Changes to a minibinder against the ATP synthase epsilon chain

The target is the ATP synthase epsilon chain from Pseudomonadota.

Target sequence: MAMTIHVDIVSAEESIYSGLVEAVIASAQEGEVGIYPRHAPLLTRLKAGEVRLLKDGKEEQFYISGGILEVQPHIVTILADTALRADDVNEAAALEAKVSAEKALSDKSAKLDFAEAQVQLAEAMAQLRAIERARKTRKH

Starting binder sequence: MRELIRLLIQVVFLKLKVRREAREAGIESDEYEDIQRKLRRLIRFLSRQIDDGSDDDSDDDAQEAAYRELKDLEARLRRLQRAVERARQ

Modelled complex:
């Protein structure tokens, strides 16, 4: 029997996921972290990126815009600023944001927006990667 | 800082619980809405304290006041839950 740990993914507005999983994989400030049952307590910030939940050989993917990861012996809590299932990410909006950010980075006349454009591009690429991963999972 | 984050998580979970119960009850929305409004304010307050990161000197009074308000709102919710249950009988 596989060991499990309870995970909650919530924002201030809704609960996005609640259930038992075998692993949680998330993008912490220091790098990717994998949480398995009996993991030591941990409290850290999450950067924009994907959260993956592994259960019964299947994987569910979520996009998180940022937040907090808290690990306790029997429960993992992800408090997200915003969170979506990967299937719910709007691909057209993400592609448009990518194109807009790339144009701003190549057009140096928009002088106050360079750092903002880099952040926007990173977020758009993270959303697009979540969509692509979900499509691969669905083909099986 | 850990204590503030854990308090924020507790407040968020209470707000989510209140929202669900208000939706399921379908009545007495004024009291549920008042509790939710106060929880939103508390979330904003705690988020600012955590983002500030400068509470070294402490004034633990603000943190203690937030904890007391959370407990008061929990008690209000319990009273409301009991009132709703009695009305169904």
């Amino acid at each position: 029997m596989a060991m499990t740990i309870h995970v909650d993914i919530v924002s201030a507005e809704e609960s996005i996921y609640s259930g038992l999983v075998e692993a949680v994989i998330a993008s912490a400030q220091e790098g990717e972290v994998g949480i398995y049952p009996r993991h030591a307590p941990l409290l850290t910030r999450l950067k924009a990126g994907e959260v993956r939940l592994l259960k019964d050989g299947k994987e569910e993917q979520f996009y998180i815009s940022g937040g907090i990861l808290e690990v306790q012996p029997h429960i993992v809590t992800i408090l997200a600023d915003t969170a979506l299932r990967a299937d719910d990410v709007n691909e057209a909006a993400a592609l448009e944001a990518k194109v807009s950010a790339e144009k701003a980075l190549s057009d140096k006349s928009a002088k106050l927006d360079f750092a903002e454009a880099q952040v926007q591009l990173a977020e758009a690429m993270a959303q697009l990667r979540a969509i692509e991963r979900a499509r691969k999972t669905r083909k099986h | 800082m850990r204590e503030l984050i854990r308090l924020l998580i507790q407040v968020v979970f209470l707000k989510l619980k209140v929202r669900r119960e208000a939706r399921e009850a379908g009545i007495e929305s004024d009291e549920y809405e008042d509790i939710q409004r106060k929880l939103r304010r508390l979330i904003r307050f705690l988020s600012r304290q955590i983002d500030d990161g400068s509470d070294d000197d402490s004034d633990d009074d603000a943190q203690e006041a937030a904890y007391r308000e959370l407990k008061d709102l929990e008690a209000r919710l319990r009273r409301l839950q009991r009132a709703v249950e009695r009305a169904r009988q």

All structures here are computer models, and every effect on binding is predicted from them rather than measured.

(1) R6I+L8F is predicted to destabilize the complex strongly relative to the starting design. In the binder's first helix, R6 forms a salt bridge with target E70, and L8 rests against target L79. Isoleucine cannot keep that charge pair, and phenylalanine may crowd L79, but the variant has no reliable bound model in which to check either idea.

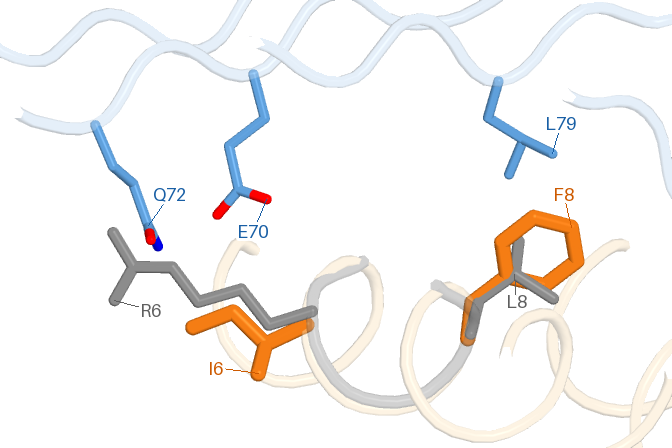
R6I+L8F overlaid on the earlier pose near target E70, Q72 and L79, with old side chains gray, new ones orange and target residues blue. These views use one predicted model apiece and draw its polar contacts as dashes; the description keeps to bonds found in a majority of the models.

(2) With I5L+I9H, computed binding goes down sharply. Both isoleucines lie in helix 1, I5 against target L43 and I68, and I9 against target E70. The variant's placement is uncertain. Different branching at 5 or a polar ring at 9 could disturb the fit.

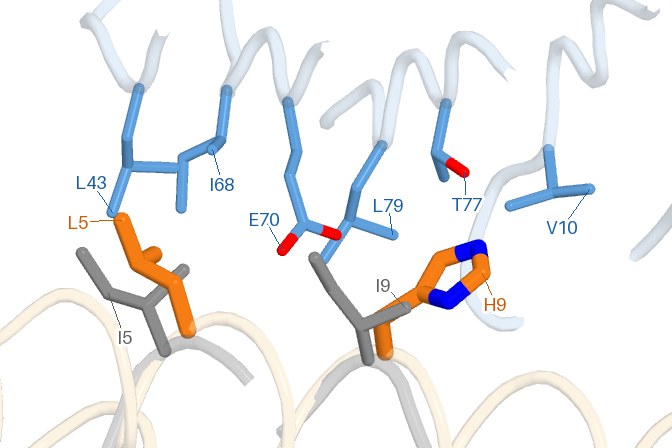
I5L+I9H overlaid on the earlier pose, with target L43, I68, E70 and L79.

(3) The predicted effect of R2L+I43E+D51Y is strongly negative, and no dependable pose emerges. Binder R2 lies against target L43. In helix 2, I43 grazes target A12, and D51 forms a salt bridge with target R45. Losing that bridge or putting a charge at the nonpolar position 43 could be costly.

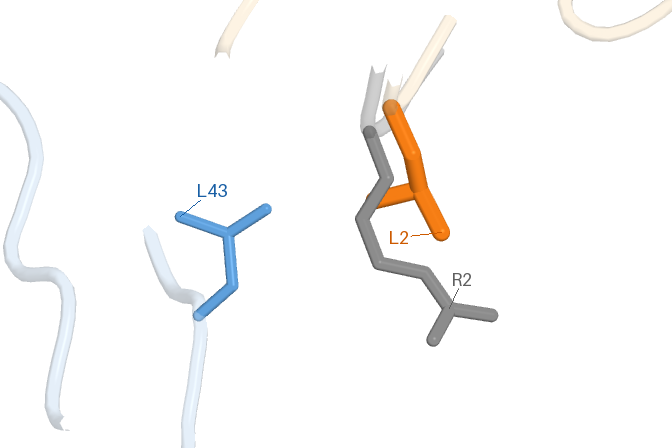
R2L overlaid on the earlier pose beside target L43.

(4) R2Q+L8R is computed to be highly unfavorable. Both changes remove side chains that contact target leucines, L43 and L79 respectively. The binding mode is unresolved, but both variants replacing binder L8 have now fared badly, suggesting that L79 suits a medium-sized aliphatic partner.

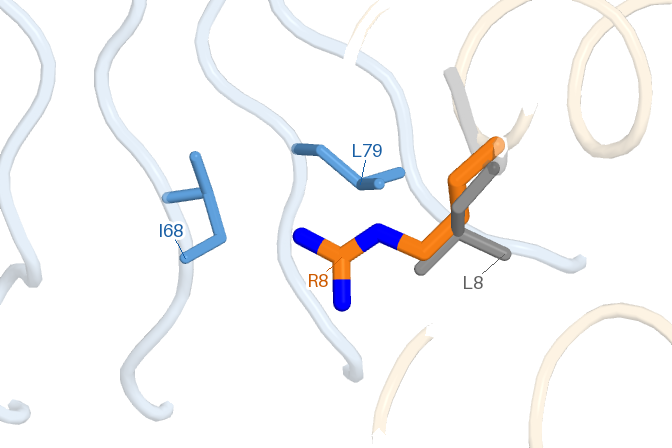
L8R with target I68 and L79.

(5) I5V+I50V is predicted to stabilize the complex. Binder V5 keeps the contacts of I5 with target L43 and I68. In helix 2, I50 only brushes target R45, whereas V50 hydrogen-bonds to it through the backbone. Trimming a carbon from each side chain may let the helices settle closer. Both changes are carried forward as the best design so far.

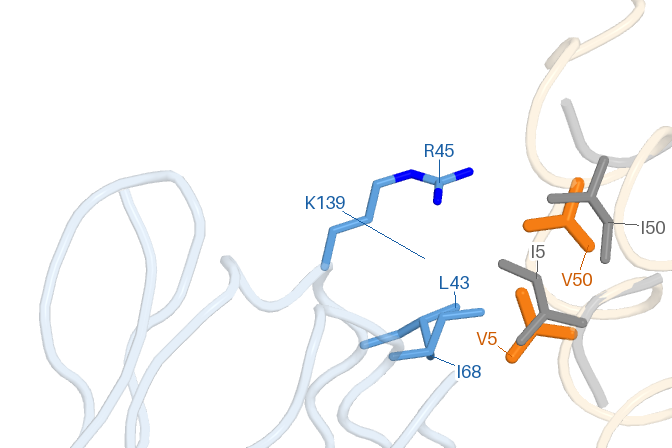
I5V+I50V with target L43, R45 and I68.

(6) Computed binding goes down with R2E+V12T. Binder E2 sits more fully against target L43 than R2 does, T12 keeps the helix 1 contact of V12 with target L79, and binder R40 gains a salt bridge with target E13. These contacts do not explain the decline, although placing a hydroxyl against leucine may carry a desolvation cost.

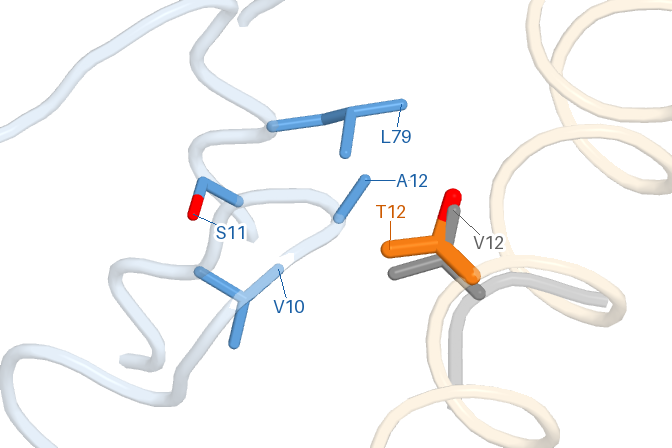
V12T with target V10, S11, A12 and L79.

(7) For I9N+D51E, the predicted effect is strongly positive. Binder I9 lies against target E70 and T77, whereas N9 hydrogen-bonds to E70 and contacts target L79. An amide plausibly suits the carboxylate better than a hydrocarbon does. Binder E51 gives up the salt bridge of D51, instead resting on target Q29 and R45, near the like charge of target E30.

Elsewhere, binder L16 gains contact with target S15, and binder Q36 with target A12 and E13. Binder K15 and R19 lose their salt bridges to E13, and R19 also loses its hydrogen bond to that residue's backbone. Neither change can be credited alone, and both enter the best design so far.

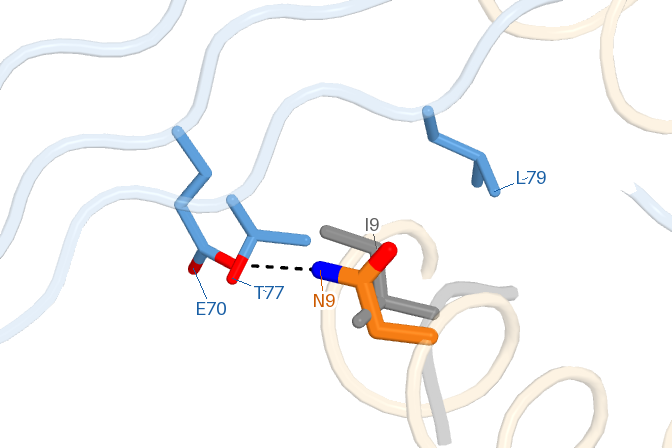
I9N with target E70, T77 and L79.

(8) S47A+Y67R+D72S is predicted to destabilize the complex severely, leaving its geometry uncertain. Binder S47, in helix 2, sits against target G67 and I68, while binder Y67 and D72, in helix 3, make no persistent target contact. The serine hydroxyl may matter, or the helix 3 changes may disturb the binder's fold.

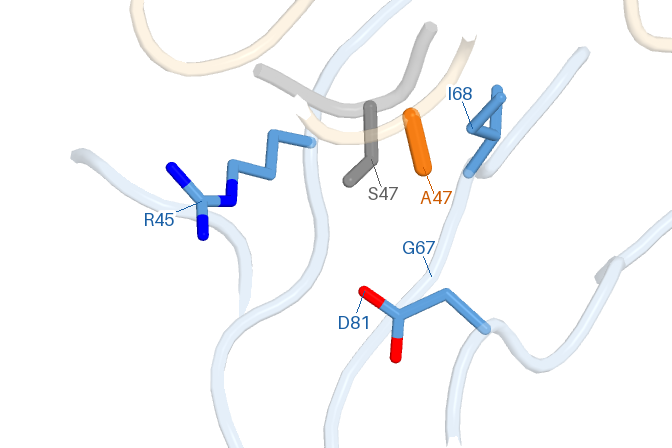
S47A overlaid on the earlier pose, with target R45, G67, I68 and D81.

(9) R40K+E51A leaves computed binding about level. In helix 2, K40 keeps the salt bridge of R40 with target E13 and adds one with target D81, along with a hydrogen bond to the D81 backbone. Binder A51 still touches target R45, but loses target Q29 and sheds the charge near target E30. The added polar contacts bring no net predicted gain, and neither change is kept.

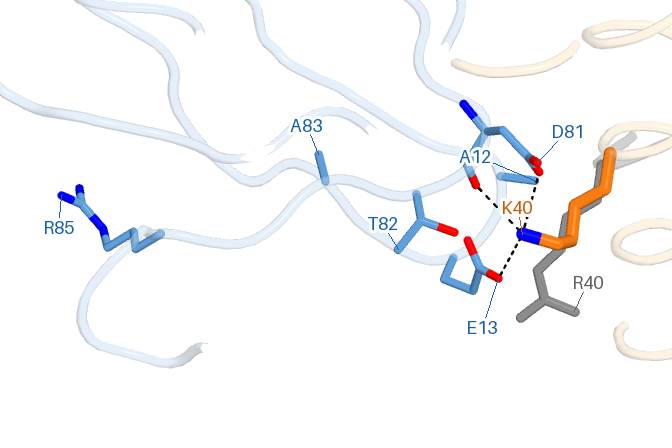
R40K with target A12, E13, D81 and R85.

(10) R2L+F13A+E51Y is computed to be very unfavorable, with no trustworthy bound model. Binder R2 makes only marginal contact with target L43, but F13, in helix 1, covers target D8 and V10, a surface alanine would probably leave exposed. Tyrosine at 51 also brings a bulky ring toward target Q29 and R45.

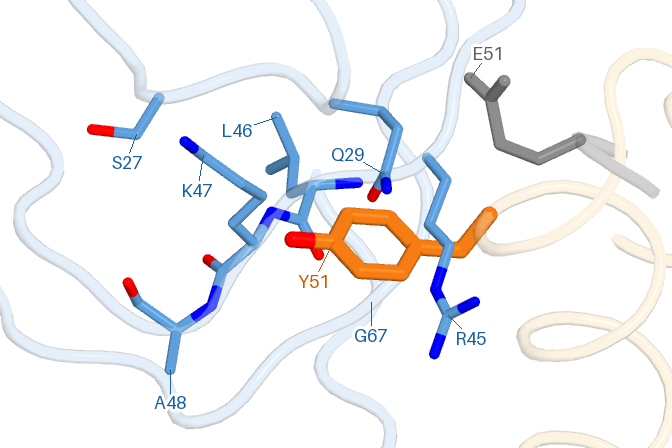
E51Y overlaid on the earlier pose, with target Q29, R45 and G67.

(11) Under Q36N+R40I+I43D, computed binding goes down steeply. Along helix 2, Q36 contacts target A12 and E13, R40 pairs with E13, and I43 now rests on target L79. No new pose is established. The changes shorten one side chain, remove a positive charge beside an acidic loop and put a carboxylate at a hydrophobic contact, any of which could hurt.

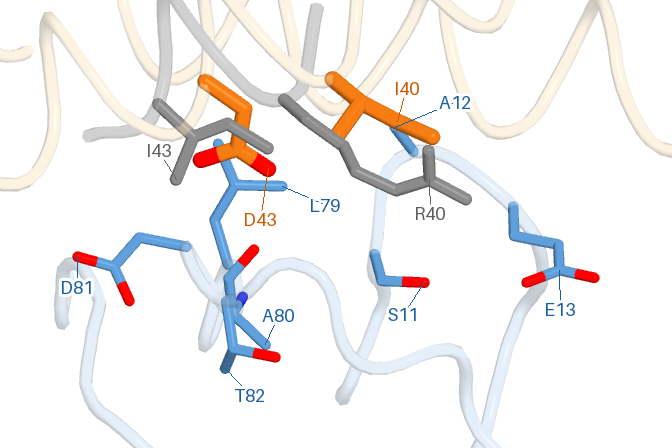
I43D+R40I overlaid on the earlier pose, with target A12, E13, L79 and D81.

(12) The predicted effect of F13I+L46M is negative. Binder I13 holds no lasting target contact where F13 covers target D8 and V10. In helix 2, M46 skims target I68 just as L46 does. Binder V5 and S47 lose contact with I68, and S47 also with target G67, although binder E51 gains a salt bridge with target R45. Together with variant 10, this suggests that position 13 needs the reach of a large side chain.

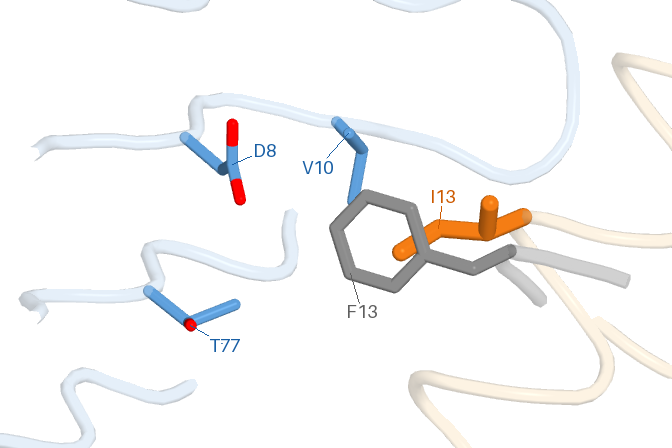
F13I with target D8, V10 and T77.

(13) I43Q+E51A is predicted to destabilize the complex greatly, and its pose is unreliable. Because E51A was tolerated in variant 9, suspicion falls on I43Q, which puts a polar amide where isoleucine meets target L79. The poor results of variants with glutamate or aspartate here fit that reading.

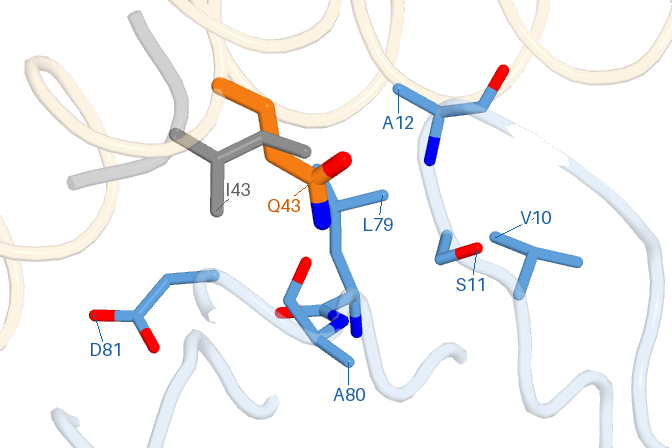
I43Q overlaid on the earlier pose, with target A12, L79 and D81.

(14) With L16R+L39W+V50M, the predicted effect is strongly negative. Binder L16, in helix 1, lies across target V10, E14 and S15. In helix 2, L39 grazes target A12, and V50 now rests on target L43 and T44. All three replacements are larger, so crowding is plausible, though no credible pose is available to show it.

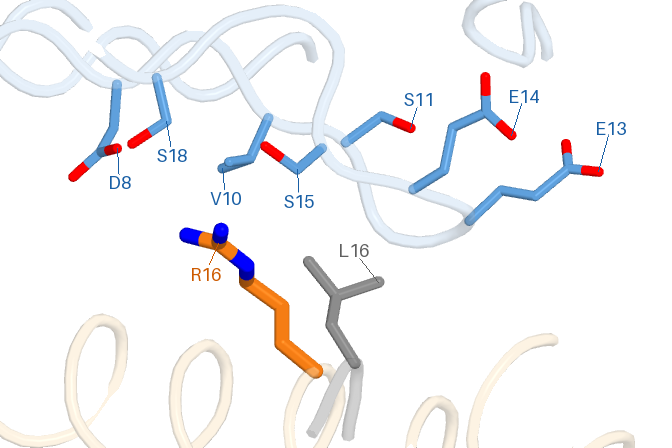
L16R overlaid on the earlier pose, with target V10, E13, E14 and S15.

(15) L8H+L39E+E51F is computed to be highly unfavorable, and the binder's position is unresolved. Histidine replaces the leucine against target L79, glutamate adds a charge near target A12, and phenylalanine adds bulk by target Q29 and R45. The result is consistent with the earlier variants that replace binder L8 or put a ring at 51.

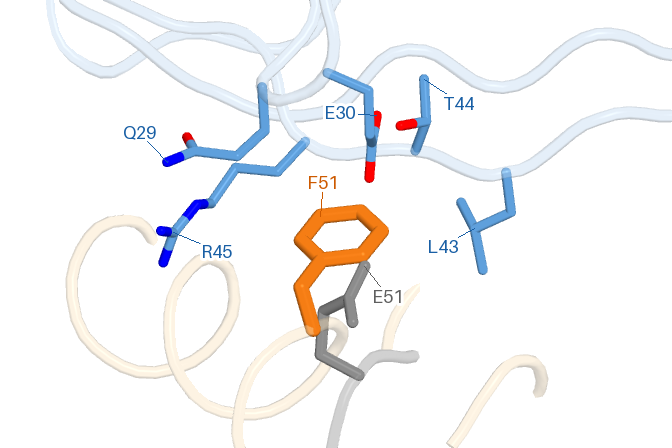
E51F with target Q29, E30 and R45.

(16) Computed binding goes down a long way with R6V+N9T. Binder R6 by now only brushes target E70 and Q72, while N9 hydrogen-bonds to E70 and touches target L79. The shorter threonine may fail to reproduce that bond. However, the pose is uncertain, and the other variant replacing R6 also fared badly, so either change could be responsible.

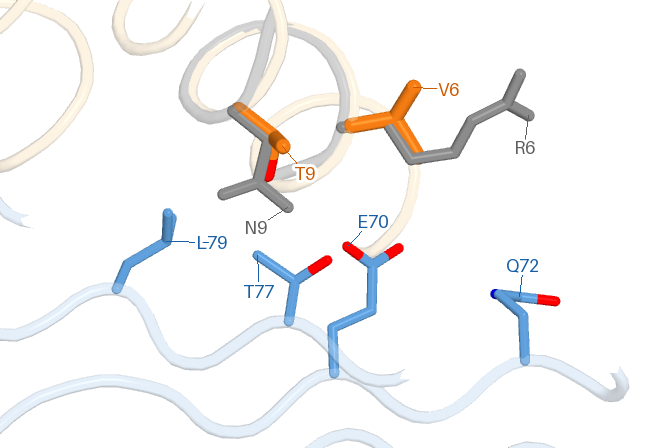
N9T+R6V with target E70, Q72, T77 and L79.

(17) R2F+I43L+S47E is predicted to destabilize the complex strongly and yields no convincing pose. Phenylalanine replaces a residue at the fringe of target L43, and leucine reshapes the contact with target L79. Glutamate may be too large for the place that serine occupies against target G67 and I68, although size would not explain the result with alanine in variant 8.

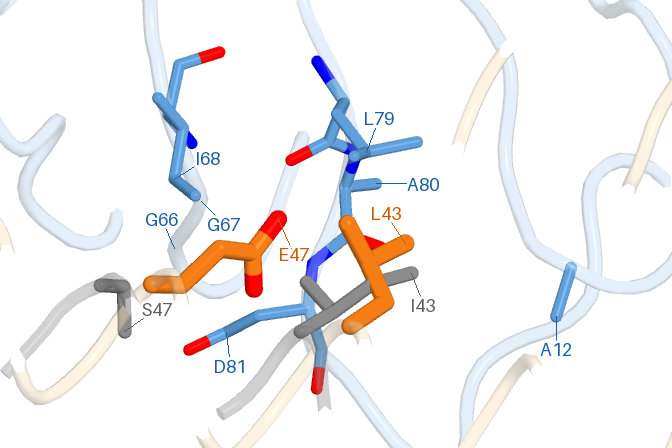
S47E+I43L overlaid on the earlier pose, with target G67, I68, L79 and D81.

(18) Q36R+L46V+E51A is computed to be favorable. Binder R36 keeps the contacts of Q36 with target A12 and E13 and adds a salt bridge to E13, while binder R40 gains one with target D81. Two arginines thus meet two acidic loop residues, a plausible source of the gain. Binder V46 rests on target I68, which L46 only skims, though binder V5 loses that contact. Binder A51 keeps touching target R45 without placing a charge near target E30. The contributions cannot be separated, and all three changes are kept.

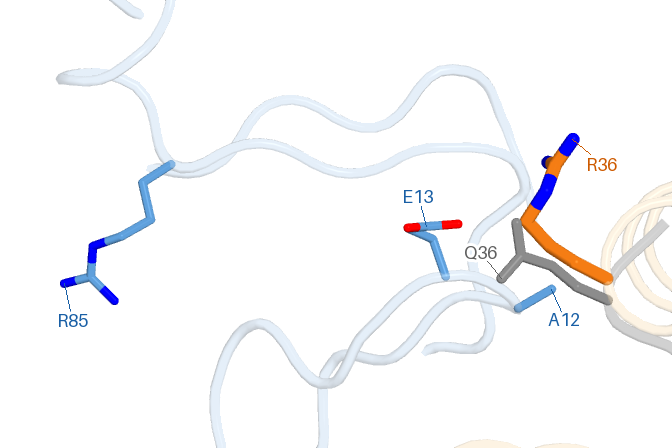
Q36R with target A12, E13 and R85.

Variant 18 is the best design overall. It carries I5V+I9N+Q36R+L46V+I50V+D51A, has a confidently modelled interface and is predicted to bind far better than the starting design.

Final binder sequence: MRELVRLLNQVVFLKLKVRREAREAGIESDEYEDIRRKLRRLIRFVSRQVADGSDDDSDDDAQEAAYRELKDLEARLRRLQRAVERARQ

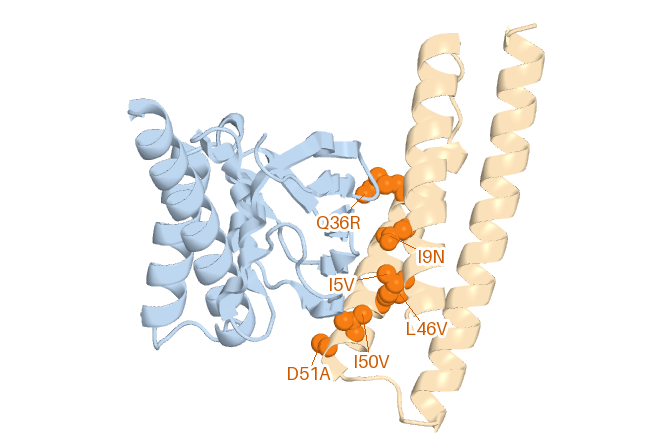
The final complex, with the target pale blue, the binder pale orange and side chains that differ from the start as orange spheres.

The predictions favor two helices laid across the target's strands with closely fitted nonpolar side chains. Binder L8, V12 and I43 meet target L79, while binder F13 and L16 cover target V10 and its neighbors. Compact residues suit the surface formed by target L43, T44, R45 and I68, which holds binder V5, V46, S47, V50 and A51. A salt bridge to R45 appears dispensable.

At the polar sites, the predictions favor asparagine at binder position 9 to hydrogen-bond with target E70, and basic residues facing the acidic loops. Binder R36 pairs with target E13, binder R40 and R44 pair with target D81, and binder K15 hydrogen-bonds to the backbone of target A12.

The predictions argue against polar replacements around target L79 at binder positions 8, 12 and 43, smaller residues at 13, aromatic rings at 51, and replacing binder R6 or S47. Even leucine at 43 appears only in an unfavorable variant. Since every variant combines changes, these preferences for individual positions remain inferences.